Engineer: An arginine sits beside an asparagine and two glutamates in one loop of our target, a DUF5666 domain-containing protein. The binder is an antibody Fv, numbered sequentially along each chain.

Target: MNLSRRILPVMLLLPAAAMAQQPARRGPNGGPVVTADGHPIELVLSGTTLTLFVSEENGRPMSSARANGRVTVQAAGQTATVTLAPAEPNRLVGTLAAPLAPGARVVFTGTLSDGHRVTARYVVE

Starting design: VH: DVQLQESGPGLVKPSQSLSLTCTVTGYSITSAYALNWIRQFPGNKLEWMGYIANSGNTYYNPSLKSRISITRDTSKNQFFLQLNSVTTEDTATYYCAINNWDTDYWGQGTLVTVSA VL: DIVLTQSPTIMSVSPGEKVTLTCSASSSISSINLYWYQQKPGSSPKVWIYSTSNLASGVPARFSGSGSGTSYSLTISSMEAEDAASYFCLQSKGNPETFGGGTKLELK

This is the structural model for those sequences.
């Protein structure tokens, strides 16, 4: 057995964006919050409606007027992409084909109103 | 219960540095979005001085120029204000505050008098 | 800096009367960025209304907020003794964030 061929234990030095996740925190709308490039972003699922609430780095609501993006959802081995539309004052909203079950993965990629491109990853609870 | 308590000297001489500590109990400062310092002058005018974000980045009121420094010690659950080269115009009640969405937590304030 | 102007500096109001406090900005701000704080003597300020019209937790329903652009207001539908306090607006659009000069609301 050749020990020199062992895969090193993965000490994932995740990109700064991935390490910005704050899994124990919930937002004022009851959903999980992920901090992406310093911006807290709360995911709320209600039936087939997916809502992201965007915030400034200091936690104050951030205008979504010039924001855009999409989510990629992965559930039960299937993947779908949903384009998000801005909704006042600080939301990005999309419609899913079906409600998401616990364990589904949601990945937001988009541009916030300040021009920052961000990625936020969630696991539905 | 969340409590913030400002501490430091109540009297500072002109040209010296003002140093304050905010001690936080009942809330982990690593959960905060922003750890702020605000001051209130005689006559009740409020001034936002700056904050240190969850990331460790600092944001300061340009009127304080490079005189201000805000730092934190997450192991002690404390954050700090240093204001250099003070004058009598820096006499104020100093508050520490934490932003958490639609809720703020504020200390009771500490009066700092700058006088010869 | 965005300057917020509150007038009058002091307002005396009888119990049960409607109160309107105003906040004017030197340049246009988004309604998402306008806040109101209440401060009683000997206490720190408390956020009272956030993003123009949203009541902070525990704020009585007699309070409301409105406005857009450069003109914002806080309204109390019927003055209560416990509402006597100083009220400050704050804007969070610019750097720095700035407070208005405040209006001291007194019970007549």
């Amino acid at each position: 057995m050749n020990l020199s061929r062992r895969i090193l234990p993965v000490m994932l030095l995740l990109p700064a964006a991935a390490m910005a996740q704050q899994p124990a925190r919930r937002g004022p709308n009851g959903g999980p919050v992920v901090t992406a490039d310093g911006h807290p972003i709360e995911l709320v699922l209600s039936g087939t409606t997916l809502t992201l609430f965007v915030s400034e780095e200091n936690g104050r609501p951030m205008s979504s007027a010039r924001a855009n993006g999409r989510v990629t959802v992965q559930a039960a081995g299937q993947t779908a992409t949903v384009t998000l539309a801005p909704a006042e004052p600080n939301r990005l909203v999309g419609t899913l084909a079906a409600p998401l079950a616990p364990g589904a993965r949601v990945v937001f990629t988009g541009t916030l109103s300040d021009g920052h491109r961000v990625t936020a990853r969630y696991v539905v609870e | 219960d969340v409590q913030l308590q400002e501490s430091g000297p109540g009297l500072v001489k002109p040209s010296q540095s003002l140093s304050l500590t905010c001690t936080v109990t009942g809330y982990s400062i690593t959960s905060a979005y922003a750890l702020n310092w605000i001051r209130q002058f005689p006559g009740n005018k409020l001034e936002w001085m700056g904050y240190i974000a969850n990331s460790g980045n600092t944001y300061y009121n340009p009127s304080l120029k490079s005189r201000i420094s805000i730092t934190r010690d997450t192991s002690k659950n404390q954050f700090f204000l240093q204001l250099n080269s003070v004058t009598t115009e820096d006499t104020a009640t100093y508050y520490c505050a934490i932003n958490n969405w639609d809720t703020d937590y504020w200390g009771q304030g500490t009066l700092v008098t700058v006088s010869a | 800096d965005i300057v917020l102007t509150q007038s009058p500096t002091i307002m005396s109001v009888s119990p049960g009367e409607k109160v309107t406090l105003t906040c004017s900005a030197s340049s246009s701000i988004s309604s998402i960025n306008l806040y109101w704080y209440q401060q009683k003597p000997g206490s720190s300020p408390k956020v009272w209304i956030y993003s123009t019209s949203n009541l902070a937790s525990g704020v009585p329903a007699r309070f409301s907020g409105s406005g857009s652009g450069t003109s914002y207001s806080l309204t109390i539908s019927s003055m209560e003794a416990e509402d006597a306090a100083s009220y400050f607006c704050l804007q969070s659009k610019g750097n720095p964030e700035t407070f208005g000069g405040g209006t001291k609301l007194e019970l007549k």

How do they meet?

Analyst: That arginine, target Arg60, forms a salt bridge with light-chain Glu97. The heavy chain contacts target Glu57 and Asn58, and its Trp101 lies against target Pro28, Val33 and Pro40. All structures and outcomes here are computed, not measured.

Engineer: With that as the parent, what's the binding outcome of heavy-chain Y51A with light-chain L90F?

Analyst: A predicted reduction. Heavy-chain Tyr51 rests against target Asn58, while light-chain Leu90 grazes target Arg60. Losing the tyrosine ring may leave a gap, but the candidate has no reliable pose, and either edit could be responsible.

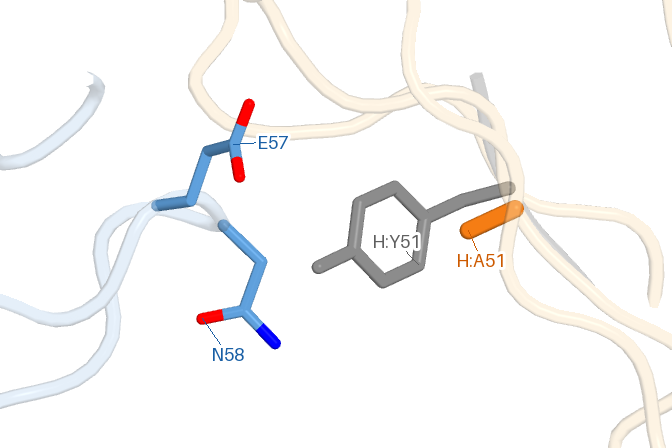
Heavy-chain Y51A is overlaid on the parent's pose near target Glu57 and Asn58, with the old side chain gray, the new orange and target residues blue. Each close-up shows one of several predicted models, with close polar atoms joined by dashes; the discussion ignores those that don't recur across predictions.

Engineer: Does the candidate with heavy-chain A32Y and light-chain I32F hold the target more tightly?

Analyst: Seemingly not; its predicted grip loosens. Heavy-chain Ala32 skims target Arg25, and light-chain Ile32 fits against target Pro61, Met62, Pro89 and Asn90. Larger rings might crowd these spots, though no dependable pose confirms it.

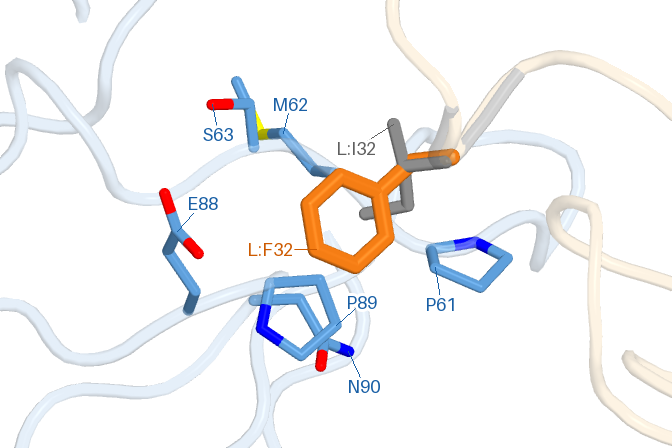
Light-chain I32F is overlaid on the parent's pose near target Pro61, Met62, Pro89 and Asn90.

Engineer: Is the binder worse than the parent after heavy-chain A32G and A53G?

Analyst: Yes, it is predicted to bind far worse. The edits remove methyl groups beside target Arg25 and Glu57. Glycine may also make both binder loops floppier, but the new contacts are uncertain.

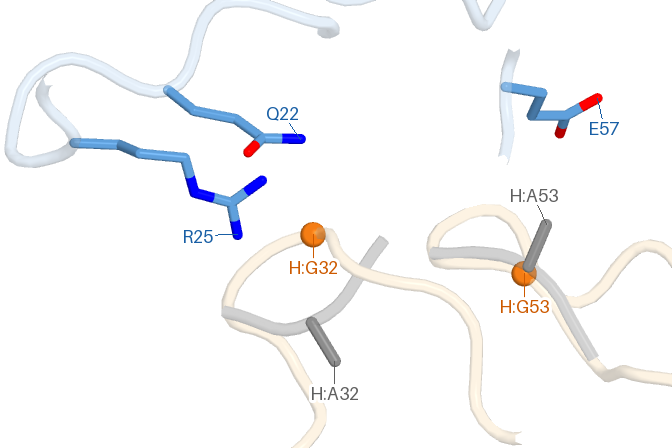
Heavy-chain A32G and A53G are overlaid on the parent's pose near target Gln22, Arg25 and Glu57.

Engineer: What do heavy-chain Y51S and N57D do to binding?

Analyst: They greatly weaken predicted binding. Serine removes the ring against target Asn58, and aspartate brings a negative charge to a position bordering target Glu57. Lost packing and repulsion are both plausible, with no trustworthy pose to check.

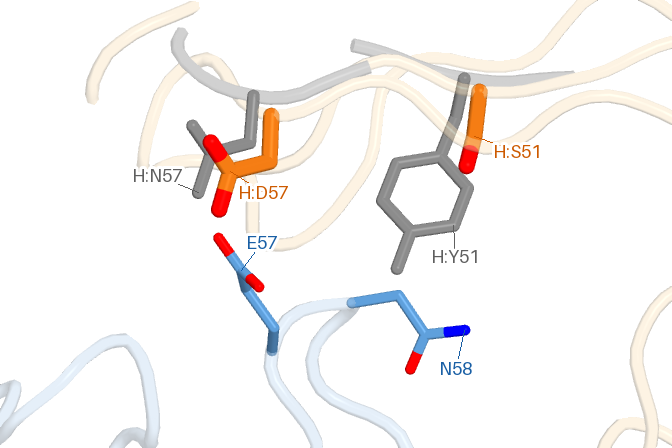
Heavy-chain Y51S and N57D are overlaid on the parent's pose near target Glu57 and Asn58.

Engineer: What's the outcome of light-chain I32A and N33Y?

Analyst: A predicted improvement, so this becomes the parent. The smaller alanine still touches target Pro61 and Pro89. Where asparagine only brushes target Pro61, tyrosine lies against both prolines and hydrogen-bonds to the backbone of target Ser63. Aromatic rings suit proline surfaces, and alanine may make room, though neither edit is isolated. Heavy-chain Asn57 also gains a hydrogen bond to target Glu57.

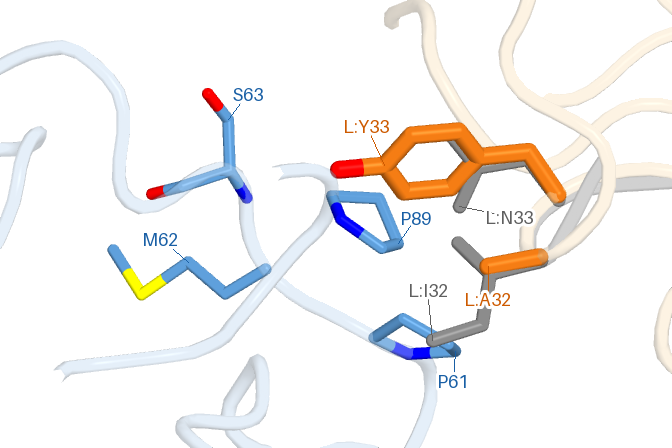
Light-chain I32A and N33Y appear in the new pose with target Pro61, Met62, Ser63 and Pro89.

Engineer: Does heavy-chain S55Y with light-chain Y33L give a tighter hold?

Analyst: Seemingly not; the modelled grip loosens sharply. Heavy-chain Ser55 hydrogen-bonds to target Glu57, where tyrosine may be too bulky. Leucine cannot reproduce light-chain Tyr33's hydrogen bond to target Ser63. The pose is too uncertain to show what follows.

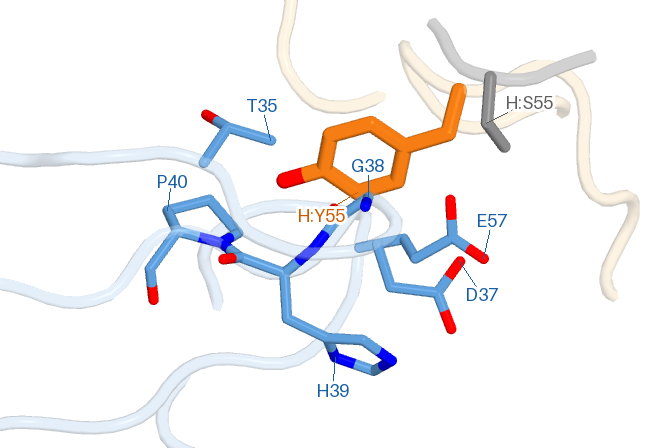
Heavy-chain S55Y is overlaid on the parent's pose near target Asp37, His39 and Glu57.

Engineer: Is the binder worse after heavy-chain Y51L and Y59N?

Analyst: Yes, far worse in the prediction. In the parent, heavy-chain Tyr51 meets target Asn58, while heavy-chain Tyr59 leans on target Glu57 and hydrogen-bonds to it. The shorter replacements may not reach, although no clear pose emerges.

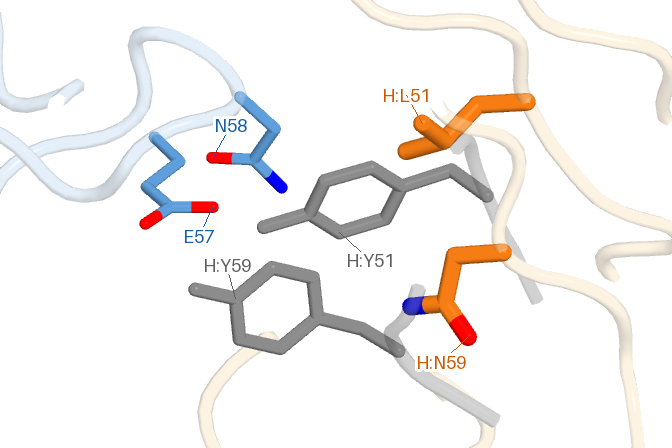
Heavy-chain Y51L and Y59N appear with target Glu57 and Asn58.

Engineer: What do heavy-chain Y51K and N99V do to binding?

Analyst: They weaken computed binding severely. Lysine still touches target Asn58 but puts a positive charge near target Arg60, which probably repels it. Valine trades a hydrogen bond to target Asn58's backbone for contact with that arginine. The pose shifts too, so the blame is hard to divide.

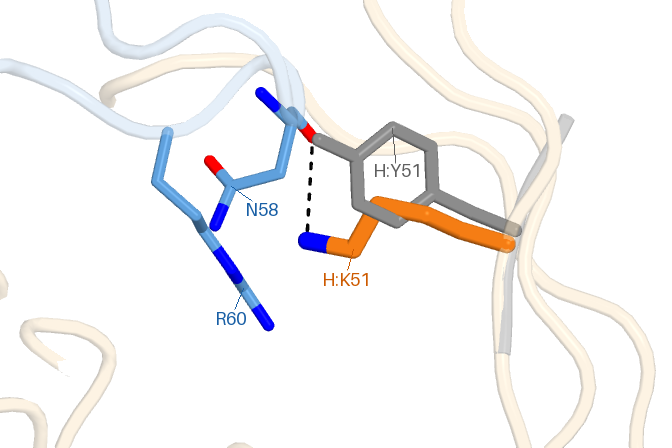
Heavy-chain Y51K appears in the new pose with target Asn58 and Arg60.

Engineer: What's the outcome of heavy-chain Y33F and N57F?

Analyst: A predicted reduction. Heavy-chain Phe33 keeps tyrosine's packing against target Arg25, Pro40, Asn58 and Gly59, whereas heavy-chain Phe57 loses asparagine's hydrogen bond and packing with target Glu57. That suggests the second edit is costly, without clearing the first.

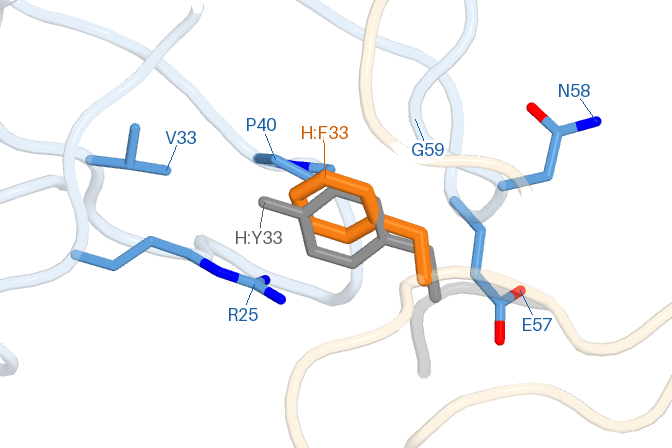
Heavy-chain Y33F appears with target Arg25, Pro40, Asn58 and Gly59.

Engineer: Does the candidate with heavy-chain S55P and Y59F hold on more tightly?

Analyst: Seemingly not; its expected grip is much looser. Each edit removes a hydroxyl at a position hydrogen-bonded to target Glu57, and neither replacement keeps a steady contact. The pose shifts, and heavy-chain Ala53 and Asn57 also let go of that glutamate, which appears to need polar partners.

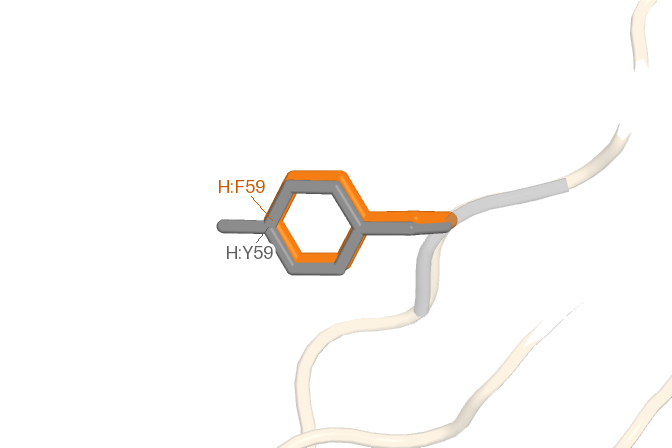
Heavy-chain Y59F appears in the new pose, with no target residue close enough to draw.

Engineer: Is the binder worse after heavy-chain S31N and D102Y?

Analyst: No, it is predicted to bind far better, and it becomes the parent. Heavy-chain Asn31 keeps serine's backbone hydrogen bond to target Arg25. The aspartate has no steady contact, but the tyrosine replacing it rests against target Pro28 and Pro61 and hydrogen-bonds to target Asn29. That fit plausibly helps, though the edits come together. Elsewhere, heavy-chain Tyr33 gains a hydrogen bond to target Arg25, while heavy-chain Asn57 releases target Glu57.

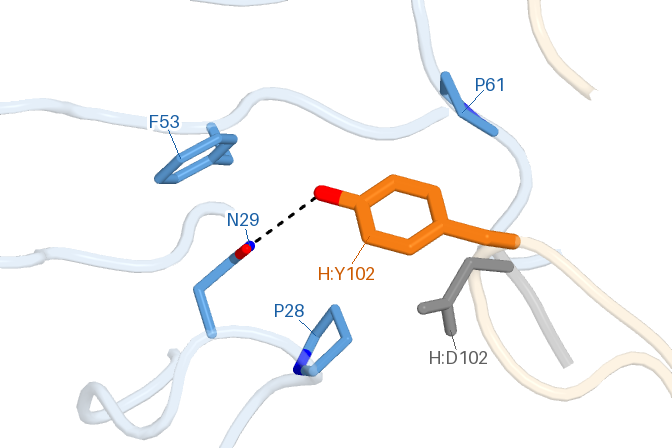
Heavy-chain D102Y appears in the new pose with target Pro28, Asn29, Phe53 and Pro61.

Engineer: What do heavy-chain Y27F and Y33R do to binding?

Analyst: Nothing notable; predicted binding holds steady, and the parent stays. The first edit loses only a faint touch on target Arg25. Arginine gives up tyrosine's contacts with target Arg25 and Pro40, keeps target Asn58 and Gly59, and hydrogen-bonds to target Glu57's backbone. That bond, plus one from heavy-chain Tyr102 to target Asn90, may offset losses here and elsewhere.

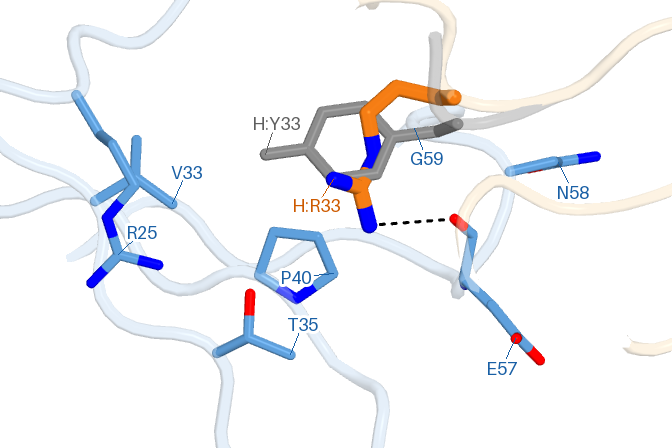
Heavy-chain Y33R appears with target Arg25, Pro40, Glu57, Asn58 and Gly59.

Engineer: What's the outcome of heavy-chain A53S with light-chain S51N?

Analyst: No meaningful shift is predicted, so neither is kept. Heavy-chain Ala53 now only grazes target Glu57, and serine there finds no lasting partner. Light-chain Asn51 retains target Pro89 and adds target Pro61, apparently to little effect.

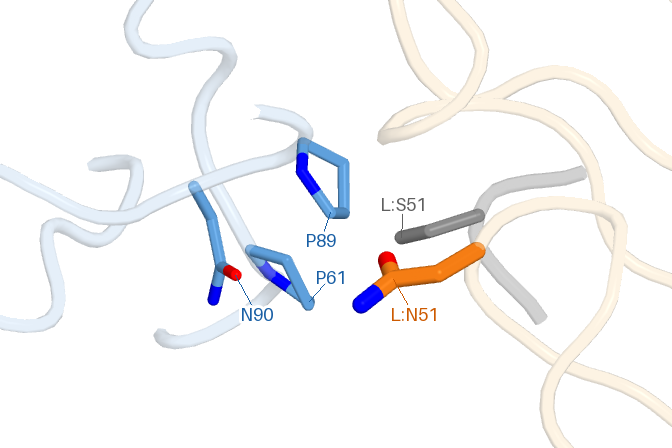
Light-chain S51N appears with target Pro61, Pro89 and Asn90.

Engineer: Do heavy-chain N31W and W101V tighten the hold?

Analyst: Seemingly not; the computed grip loosens. Heavy-chain position 31 keeps its backbone bond to target Arg25. Heavy-chain Trp101 spans target Gly27, Pro28, Val33, Pro40 and Gly59, of which valine reaches only Pro28. Lost coverage is the likelier cause, and heavy-chain Tyr102 also loses its bond to target Asn29.

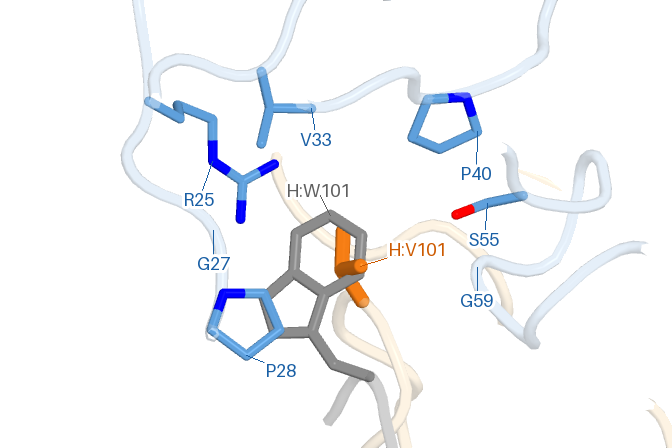
Heavy-chain W101V appears with target Gly27, Pro28, Val33, Pro40 and Gly59.

Engineer: Which design is best overall?

Analyst: The one carrying light-chain I32A and N33Y with heavy-chain S31N and D102Y. Its modelled interface is confident, and it is predicted to bind far better than the start.

Final design: VH: DVQLQESGPGLVKPSQSLSLTCTVTGYSITNAYALNWIRQFPGNKLEWMGYIANSGNTYYNPSLKSRISITRDTSKNQFFLQLNSVTTEDTATYYCAINNWYTDYWGQGTLVTVSA VL: DIVLTQSPTIMSVSPGEKVTLTCSASSSISSAYLYWYQQKPGSSPKVWIYSTSNLASGVPARFSGSGSGTSYSLTISSMEAEDAASYFCLQSKGNPETFGGGTKLELK

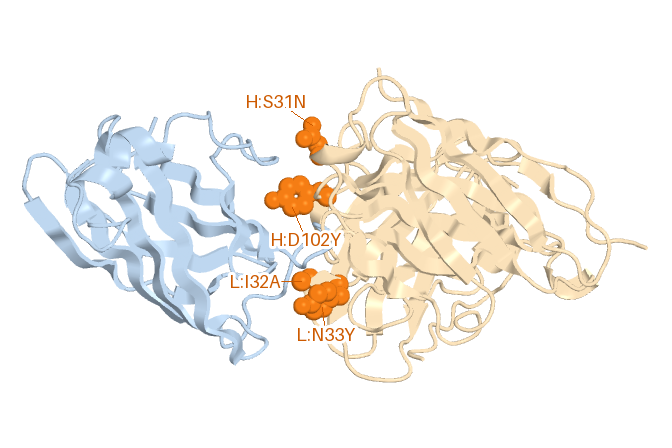
The final complex shows the target in pale blue and the binder in pale orange, with side chains that differ from the start as orange spheres.

Engineer: What does this target want from a binder?

Analyst: The predictions favor aromatic side chains along its proline-bearing loops: heavy-chain Trp101 for broad coverage, and heavy-chain Tyr102 and light-chain Tyr33 for packing plus hydrogen bonds. That last tyrosine, beside a small light-chain Ala32, ends up against target Glu56, Met62 and Ser63.

They also favor keeping heavy-chain Tyr51 and Asn99 at target Asn58, a hydrogen-bond donor such as heavy-chain Tyr59 at target Glu57, and acidic light-chain Glu97 at target Arg60, although no edit tests that salt bridge.

Paired edits leave individual causes uncertain, but the predictions discourage shrinking heavy-chain Tyr51 or Trp101, swapping the heavy-chain loop alanines for glycine, stripping donors from around target Glu57, and placing like charges beside target Glu57 or Arg60.